# Side-chain changes in an antibody Fv modelled against an EthD domain-containing protein

A loop arginine stands out on the target, an EthD domain-containing protein, because both antibody chains reach it. The site also includes helical and strand surfaces. All structures and binding changes here are computational predictions, not measurements.

Target sequence: MFKAIILLKRRDDLPEAQFRDWWLSGHAPLVRQLPGLRKAVFNLLHEAPYDGVSELWFDSQADFEAAYATEAGKAVAADTLAHVSARIRMLAEEHVIVGA

Starting Fv: VH: EVKLHQSGAELVNPGASVKISCKAPGYDIRLAQIEWVKQRPGHGLEWIGEIAPFNGQTNYNEKFKDKATFTADTSSNTAYMQLSSLTSDDSAVYYCAKTFLDYWGQGTTVTVSS VL: DIELTQSPSSMYASLGERVTITCKASQDIFALLNWFQQKPGKSPKTLIYHTDKLLDGVPSRFSGSGSGQDYSLIISSLEFEDMGIYYCLQLRDFPVTFGGGTKLELK

Co-folded model of the target and the binder:
Amino acid sequence: MFKAIILLKRRDDLPEAQFRDWWLSGHAPLVRQLPGLRKAVFNLLHEAPYDGVSELWFDSQADFEAAYATEAGKAVAADTLAHVSARIRMLAEEHVIVGA
Amino acid sequence: EVKLHQSGAELVNPGASVKISCKAPGYDIRLAQIEWVKQRPGHGLEWIGEIAPFNGQTNYNEKFKDKATFTADTSSNTAYMQLSSLTSDDSAVYYCAKTFLDYWGQGTTVTVSS
Amino acid sequence: DIELTQSPSSMYASLGERVTITCKASQDIFALLNWFQQKPGKSPKTLIYHTDKLLDGVPSRFSGSGSGQDYSLIISSLEFEDMGIYYCLQLRDFPVTFGGGTKLELK
């Protein structure tokens, strides 16, 4: 199981409410179209310098990279860069400490 | 309104190194990615690369990966670009920018003598 | 690398004239195209990001349009202060690349 963590800071000229509406209503539908995506969670951050953290699960790093190479993935990336001053992608090894 | 402030003009010898600073007074550079651009008359603009000061992650244009080194000092709110092994081809105006090239510094002129 | 071809390379226009500058990409850039102006001896000033979004403080006579590979910057009614060189840039793929510029001069 491969996990990408994407840290987002909204543009200075974009109000928080508009970022939230874009991210959850405008952007999330594009993310749903990523091939090979197993799970996605969008975390709105409170009392933090950054605005959001997305978590994306794929079977492998290669599948993550292939998804973003498709037309759907390129559209997701382009839509993100239009709304942020920083987009930091971090690759993660997930270790579950407590299960459901 | 906060603008990016770059260090002053440099006159340097071939083979030397130079370090250009980029400050963002009143803005936390950890909240943006910082881009670096080279401009020479007759050669247009060239993207050198970028740094995310939050975690130090860099992305270099392959053309410049052996020429430029990016660092950031978040305690002084300053990004840096070091250019090494300078030649006359490195004489140019260098810009820093943030928010994916939306906001630009005033530029730093580097002149490599001889 | 994605090439951007601007047209025209230079032009003269009269005050009040509608001016159109084009930028053609070598492949689809998904509307991740910005326009900036540079006056002699000055740093770049971004006008438009993401094809059609104006930065704060940019006059409403500036607009952008396009999709896929074909993009345009439009000045609806040319003003004295609009003289300079206009550039496009793309952010879809790294390295970021720039158009060759369009020099706009007043008649």
């Amino acid at each position: 199981m491969f996990k990408a963590i994407i840290l987002l800071k909204r543009r200075d000229d974009l109000p928080e409410a508009q970022f939230r509406d874009w991210w959850l209503s405008g952007h999330a539908p594009l993310v749903r179209q990523l091939p090979g995506l197993r799970k996605a969670v969008f975390n709105l951050l409170h009392e933090a310098p950054y605005d959001g953290v997305s978590e994306l699960w794929f079977d492998s790093q290669a599948d993550f990279e292939a998804a973003y190479a498709t037309e759907a993935g390129k559209a997701v990336a382009a839509d993100t860069l239009a709304h942020v001053s920083a987009r930091i992608r971090m690759l993660a090894e997930e270790h579950v400490i407590v299960g459901a | 309104e906060v603008k990016l402030h770059q260090s002053g003009a440099e006159l340097v010898n071939p083979g030397a190194s130079v370090k250009i600073s980029c400050k963002a007074p009143g803005y936390d550079i950890r909240l943006a990615q910082i881009e670096w651009v080279k401009q020479r008359p007759g050669h247009g603009l060239e993207w050198i690369g970028e740094i995310a000061p939050f975690n130090g992650q860099t992305n270099y244009n392959e053309k410049f990966k052996d020429k430029a080194t990016f660092t950031a000092d978040t305690s002084s709110n300053t990004a840096y670009m070091q250019l090494s092994s300078l030649t006359s081809d490195d004489s140019a105006v260098y810009y820093c920018a943030k928010t994916f090239l939306d906001y630009w510094g005033q530029g730093t002129t580097v002149t490599v003598s001889s | 690398d994605i090439e951007l071809t601007q047209s025209p390379s230079s032009m003269y226009a009269s005050l009040g004239e509608r001016v159109t500058i084009t930028c053609k990409a070598s492949q689809d850039i998904f509307a991740l195209l910005n326009w900036f102006q540079q006056k002699p001896g000055k740093s770049p000033k971004t006008l438009i990001y993401h094809t059609d979004k104006l930065l704060d403080g940019v006059p409403s006579r500036f607009s952008g349009s396009g999709s896929g590979q074909d993009y345009s910057l439009i000045i609806s009614s040319l003003e004295f202060e609009d003289m300079g060189i206009y550039y496009c840039l793309q952010l879809r793929d790294f390295p970021v690349t720039f158009g060759g510029g369009t020099k706009l001069e007043l008649k």

Binder residues are labelled heavy or light, and all others belong to the target. Numbering is sequential along each chain. Each mutant is compared with the parent sequence, the best design up to that point.

1. Heavy Y27W + light L55V, applied to the starting Fv, yields a much looser predicted binder. Heavy Tyr27 rests against target Asp12, while light Leu55 only grazes Arg11 and Asp13. The mutant cannot be placed reliably, so contacts do not explain the loss.

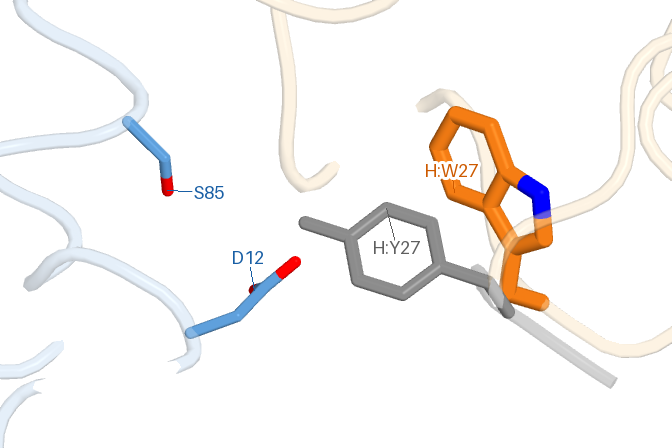
Heavy Y27W near Asp12 and Ser85, with the old side chain gray, the new one orange and target residues blue. Throughout, dashed lines are the polar contacts of just the one model drawn; the text follows the consensus of the predictions, so the two can differ.

2. The predicted effect of light L32W + light Y49F on binding is strongly detrimental. Light Leu32 lies against helical Ala78 and Leu81, and framework light Tyr49 hydrogen-bonds to Arg11. No dependable pose emerges, but tryptophan may crowd the helix, and phenylalanine lacks the hydrogen-bonding hydroxyl.

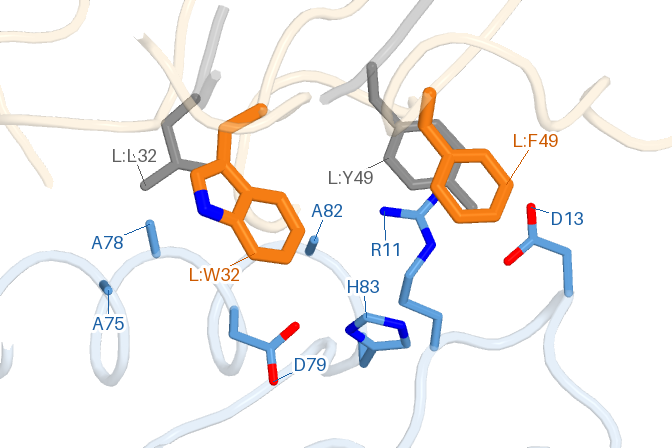
Light L32W + light Y49F with target Arg11, Asp13, Ala78 and Ala82.

3. Modelled engagement of the target by heavy Q33I + heavy D102E intensifies, and both changes enter the parent sequence. Heavy Ile33 keeps the glutamine's contact with Ala86 but not its hydrogen bonds to the Ser85 and Arg87 backbone. Heavy Glu102 preserves the Arg11 salt bridge. Heavy Leu31 releases Lys9 and Ser85, and heavy Lys98 loses its Asp12 salt bridge, so the contacts leave the gain unexplained.

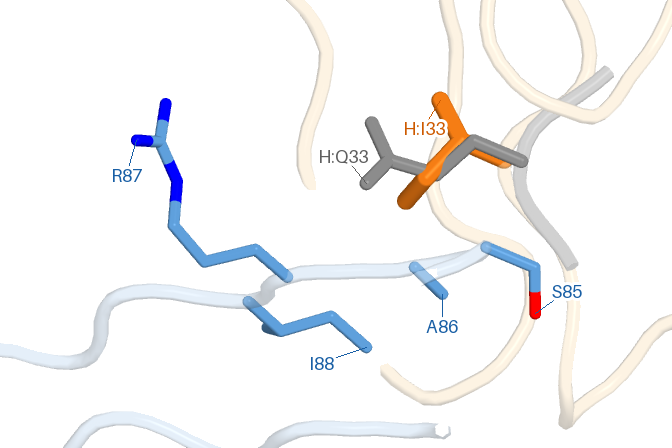
Heavy Q33I beside target Ser85, Ala86, Arg87 and Ile88.

4. Prediction places heavy F54L + heavy F100N below the parent sequence. At heavy 54, leucine still meets Tyr50 and Ile88 but misses Leu7. Heavy Phe100, in CDR-H3, covers Leu81, Val84 and Ser85, whereas asparagine only brushes the first two. Reduced nonpolar contact at either position could be responsible.

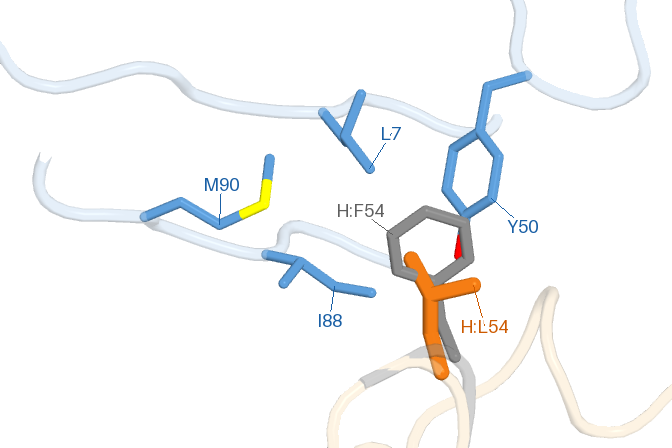
Heavy F54L with target Leu7, Tyr50, Ile88 and Met90.

5. The next mutant is light L32Y + light Y49E, which is predicted to hurt binding severely. Glutamate could in principle pair with Arg11 but removes the ring lying against it, and tyrosine may be too bulky beside Ala78 and Leu81. Without a reliable pose, both ideas remain tentative.

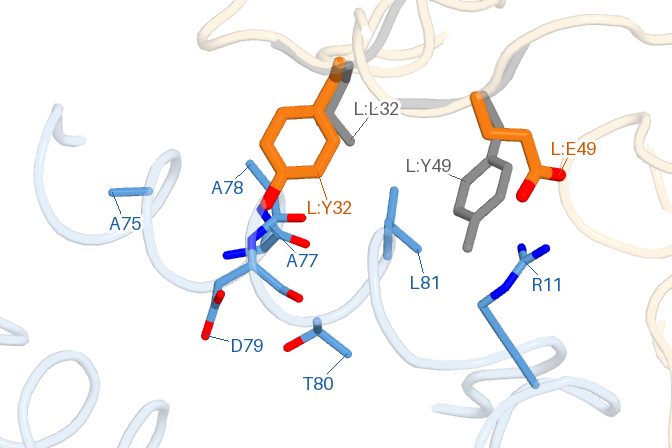
Light L32Y + light Y49E overlaid on the parent pose, near target Arg11, Ala78 and Leu81.

6. Heavy A52G + light L32I yields a looser predicted binder. Glycine at heavy 52 gives up alanine's contact with Ile88, while light Ile32 still meets Ala78 and Leu81. The missing methyl group is a plausible cause, although neither change is tested alone.

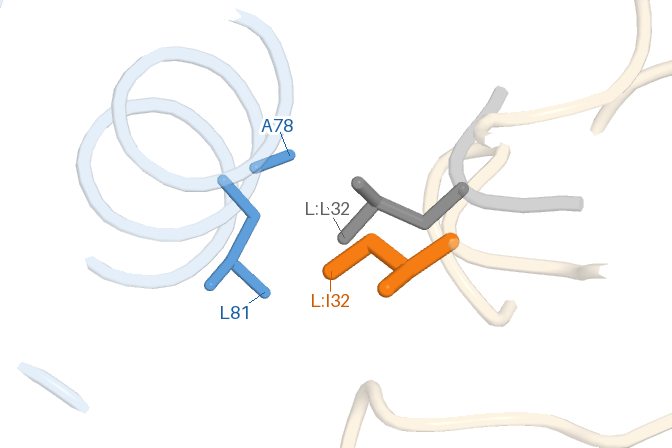
Light L32I beside target Ala78 and Leu81.

7. The computed effect of heavy F100N + light F30Y on binding is detrimental. Heavy Asn100 replaces the ring's packing with hydrogen bonds to the Leu81 and Val84 backbone. Light Phe30 touches Glu71 and Lys74, and tyrosine there hydrogen-bonds to Glu71, keeps Lys74 and reaches Ala78. The new polar bonds apparently cannot offset the lost hydrophobic cover.

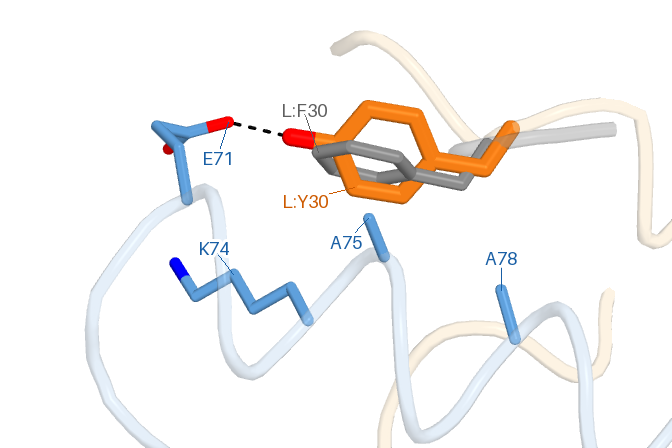
Light F30Y with target Glu71, Lys74, Ala75 and Ala78.

8. Modelled engagement by heavy F100S wanes sharply. Serine makes no lasting contact where phenylalanine covers Leu81, Val84 and Ser85. This lone change isolates the position and suggests that the patch between helix and strand needs a large nonpolar partner.

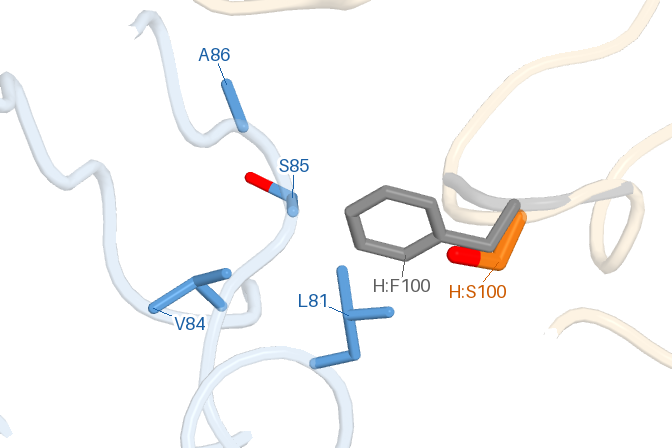
Heavy F100S with target Leu81, Val84, Ser85 and Ala86.

9. Prediction places light F30Y + light L91F above the parent sequence, and both changes are kept. Light Tyr30 adds a hydrogen bond to Glu71 and lies along Lys74, Ala75 and Ala78. Light Phe91 presses on Leu81, which the leucine scarcely reaches. Elsewhere, light Leu32 gains Ala82, light His50 gains Arg11, light Tyr49 moves its hydrogen bond from Arg11 to Asp13, and light Asp93 loses a salt bridge to Lys74. Fuller coverage of the helix may explain the pair's benefit.

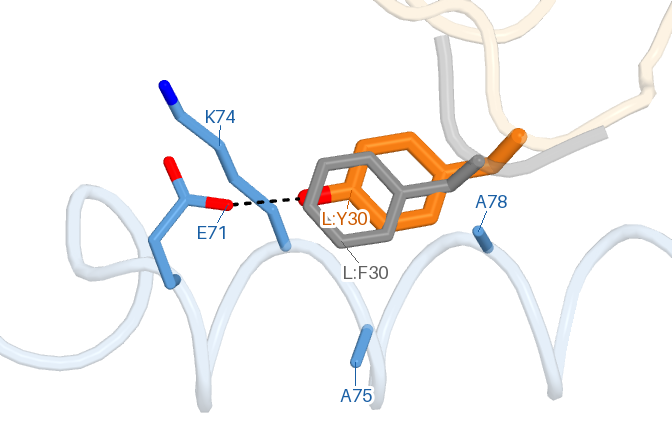
Light F30Y beside the target helix at Glu71, Lys74, Ala75 and Ala78.

10. Heavy A32S + heavy F54I comes next and leaves predicted binding about the same, so the parent sequence stands. Either residue at heavy 32 merely skims Tyr50 and Ala86. Heavy Ile54 loses Leu7 and only grazes Tyr50 and Ile88, but heavy Ile33 now meets Ile88, perhaps compensating.

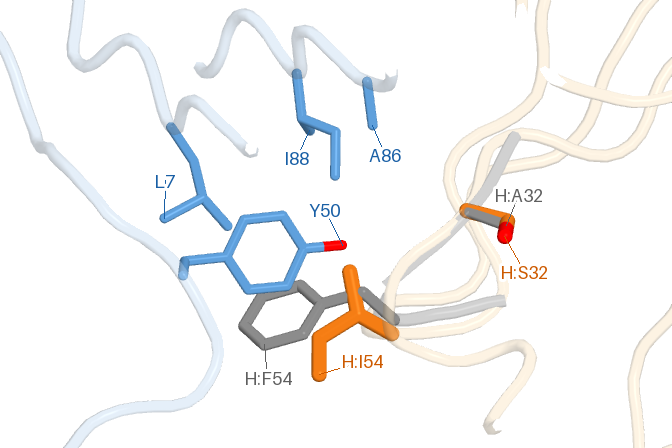
Heavy A32S + heavy F54I with target Leu7, Tyr50, Ala86 and Ile88.

11. Light Y30G + light F94H yields a much looser predicted binder, with no trustworthy pose. Glycine removes the side chain that bonds to Glu71 and covers the adjoining helix. Light Phe94 hardly reaches Arg87, making the tyrosine's loss the likelier cause, though the changes are not separated.

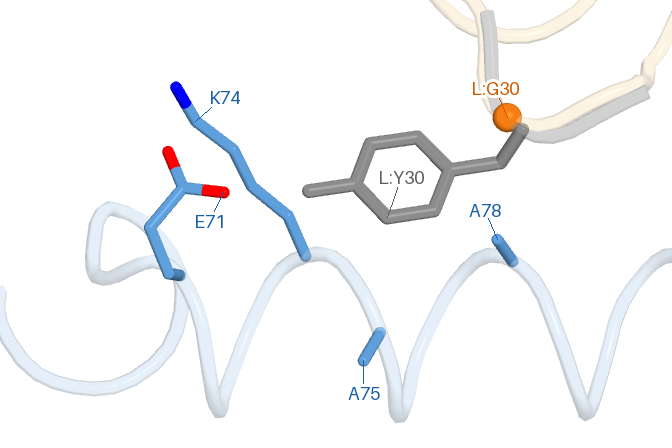
Light Y30G overlaid on the parent pose, with target Glu71, Lys74, Ala75 and Ala78.

12. The expected effect of heavy Y27W + light R92K on binding is detrimental. Heavy Trp27 loses the tyrosine's marginal contact with Asp12 and Ser85, and light Lys92 keeps a positive charge near target Lys74. Heavy Lys98 gains a salt bridge to Asp12 and heavy Thr99 a hydrogen bond to the Ser85 backbone. However, heavy Phe100 slips off Val84 and Ser85, and light Tyr30 off Ala75, which may outweigh those gains.

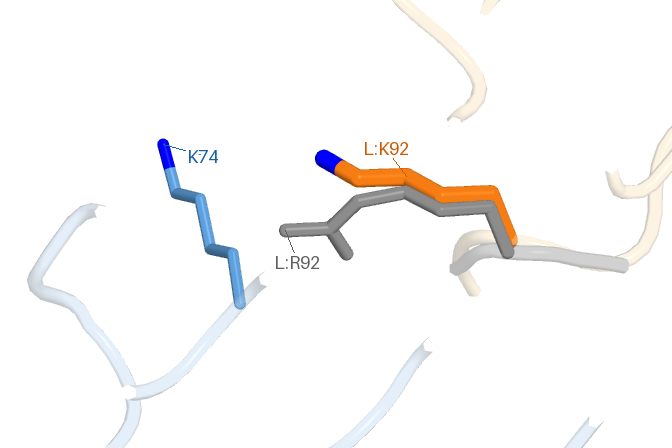
Light R92K beside target Lys74.

13. Modelled engagement by light R92M intensifies, and the change joins the parent sequence. Arginine at this CDR-L3 position sets a like charge beside target Lys74, whereas neutral, flexible methionine settles against Lys74 and Ala78. Relief of repulsion and added nonpolar contact probably both contribute.

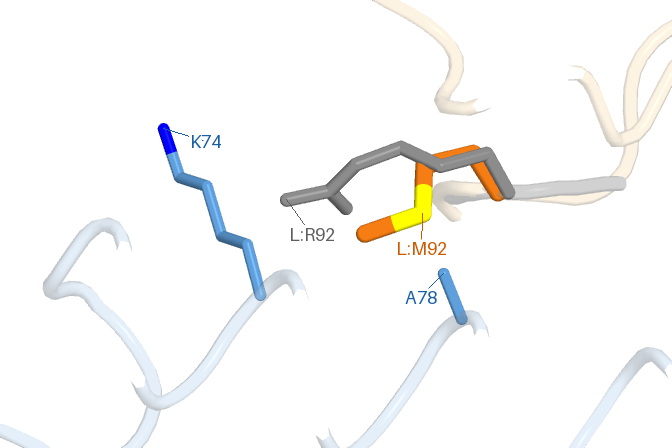
Light R92M beside target Lys74 and Ala78.

14. Prediction places heavy I33L + heavy F100N far below the parent sequence. Heavy Leu33 retains contact with Ala86, but heavy Asn100 loses Ser85 and only skims Leu81 and Val84. This fits the earlier replacements of the phenylalanine, although a cost from the leucine cannot be excluded.

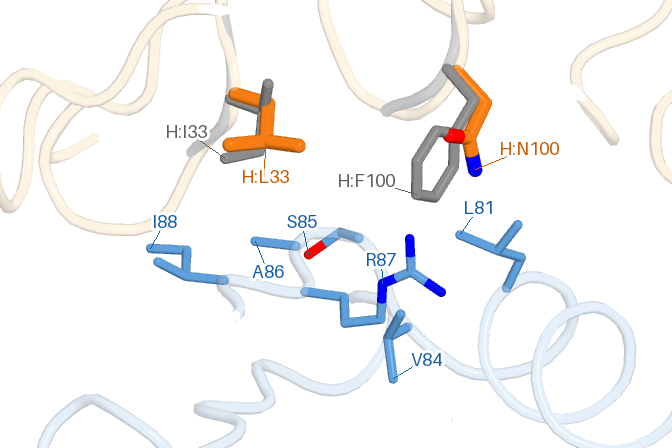
Heavy I33L + heavy F100N with target Leu81, Val84, Ser85 and Ala86.

15. The next change is heavy F54R, which is predicted to hurt binding severely. Arginine finds no stable contact in place of the ring's hold on Leu7, Tyr50 and Ile88. The pose shifts, separating heavy Leu31 from Tyr50, light Leu32 from Ala82 and light Met92 from Ala78. This nonpolar patch seems to accommodate the charge poorly.

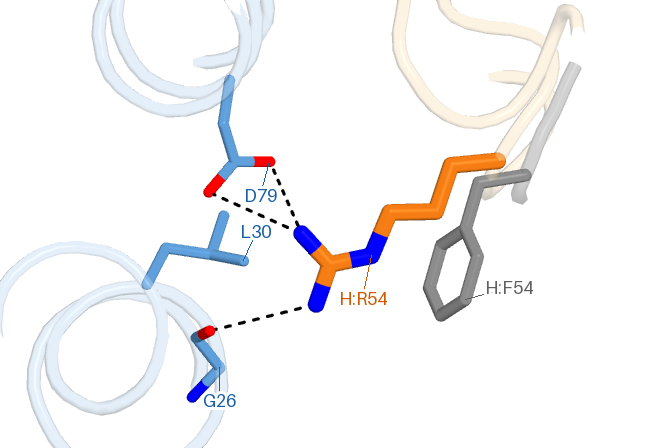
Heavy F54R, with the parent laid onto the mutant's pose, and target Gly26, Leu30 and Asp79.

16. Heavy F54W yields a predicted binder roughly equivalent to the parent sequence and is not adopted. Tryptophan retains Leu7, Tyr50 and Ile88 and also reaches Met90. The patch appears to have room for a larger ring without rewarding it.

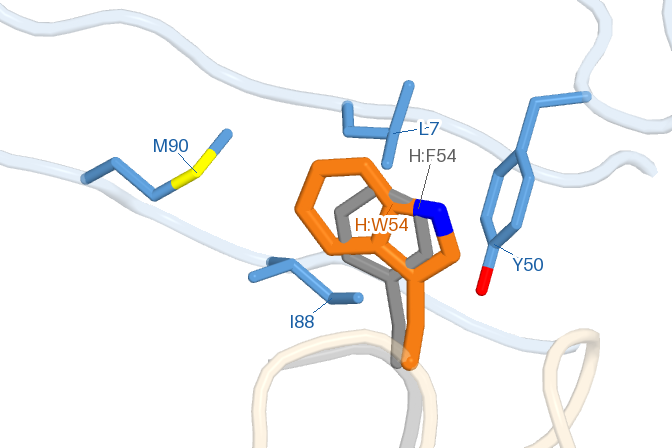
Heavy F54W with target Leu7, Tyr50, Ile88 and Met90.

The best design overall is mutant 13, which carries heavy Q33I + heavy D102E + light F30Y + light L91F + light R92M. It is predicted to bind far better than the starting Fv, and its interface is modelled with confidence.

Final Fv: VH: EVKLHQSGAELVNPGASVKISCKAPGYDIRLAIIEWVKQRPGHGLEWIGEIAPFNGQTNYNEKFKDKATFTADTSSNTAYMQLSSLTSDDSAVYYCAKTFLEYWGQGTTVTVSS VL: DIELTQSPSSMYASLGERVTITCKASQDIYALLNWFQQKPGKSPKTLIYHTDKLLDGVPSRFSGSGSGQDYSLIISSLEFEDMGIYYCLQFMDFPVTFGGGTKLELK

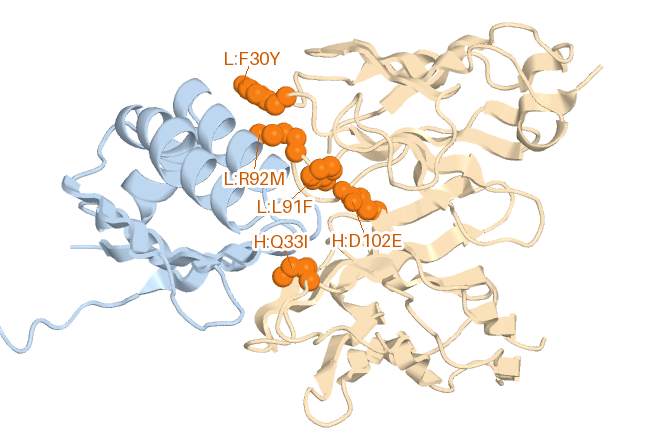
The final complex, with the target pale blue, the binder pale orange and side chains that differ from the start as orange spheres.

Against this target, the predictions favor hydrophobic cover on two patches. Heavy 100 is best as phenylalanine over Leu81, Val84 and Ser85. Heavy 54, facing Leu7, Tyr50 and Ile88, accepts phenylalanine or tryptophan, and also isoleucine when paired with heavy A32S. Heavy Ile33 and heavy Ala52 add nonpolar contact along the strand.

Along the helix, the favored design combines light Tyr30, whose hydroxyl can pair with Glu71, with light Leu32 and light Phe91 on Leu81 and an uncharged methionine at light 92 beside Lys74. At the loop, it keeps an acid at heavy 102 and tyrosine at light 49 against Arg11.

The predictions most clearly disfavor small polar residues at heavy 100, arginine at heavy 54 and positive charge at light 92. Paired changes also argue, less firmly, against large aromatics at light 32, replacement of light Tyr49, tryptophan at heavy 27, and glycine at light 30 or heavy 52.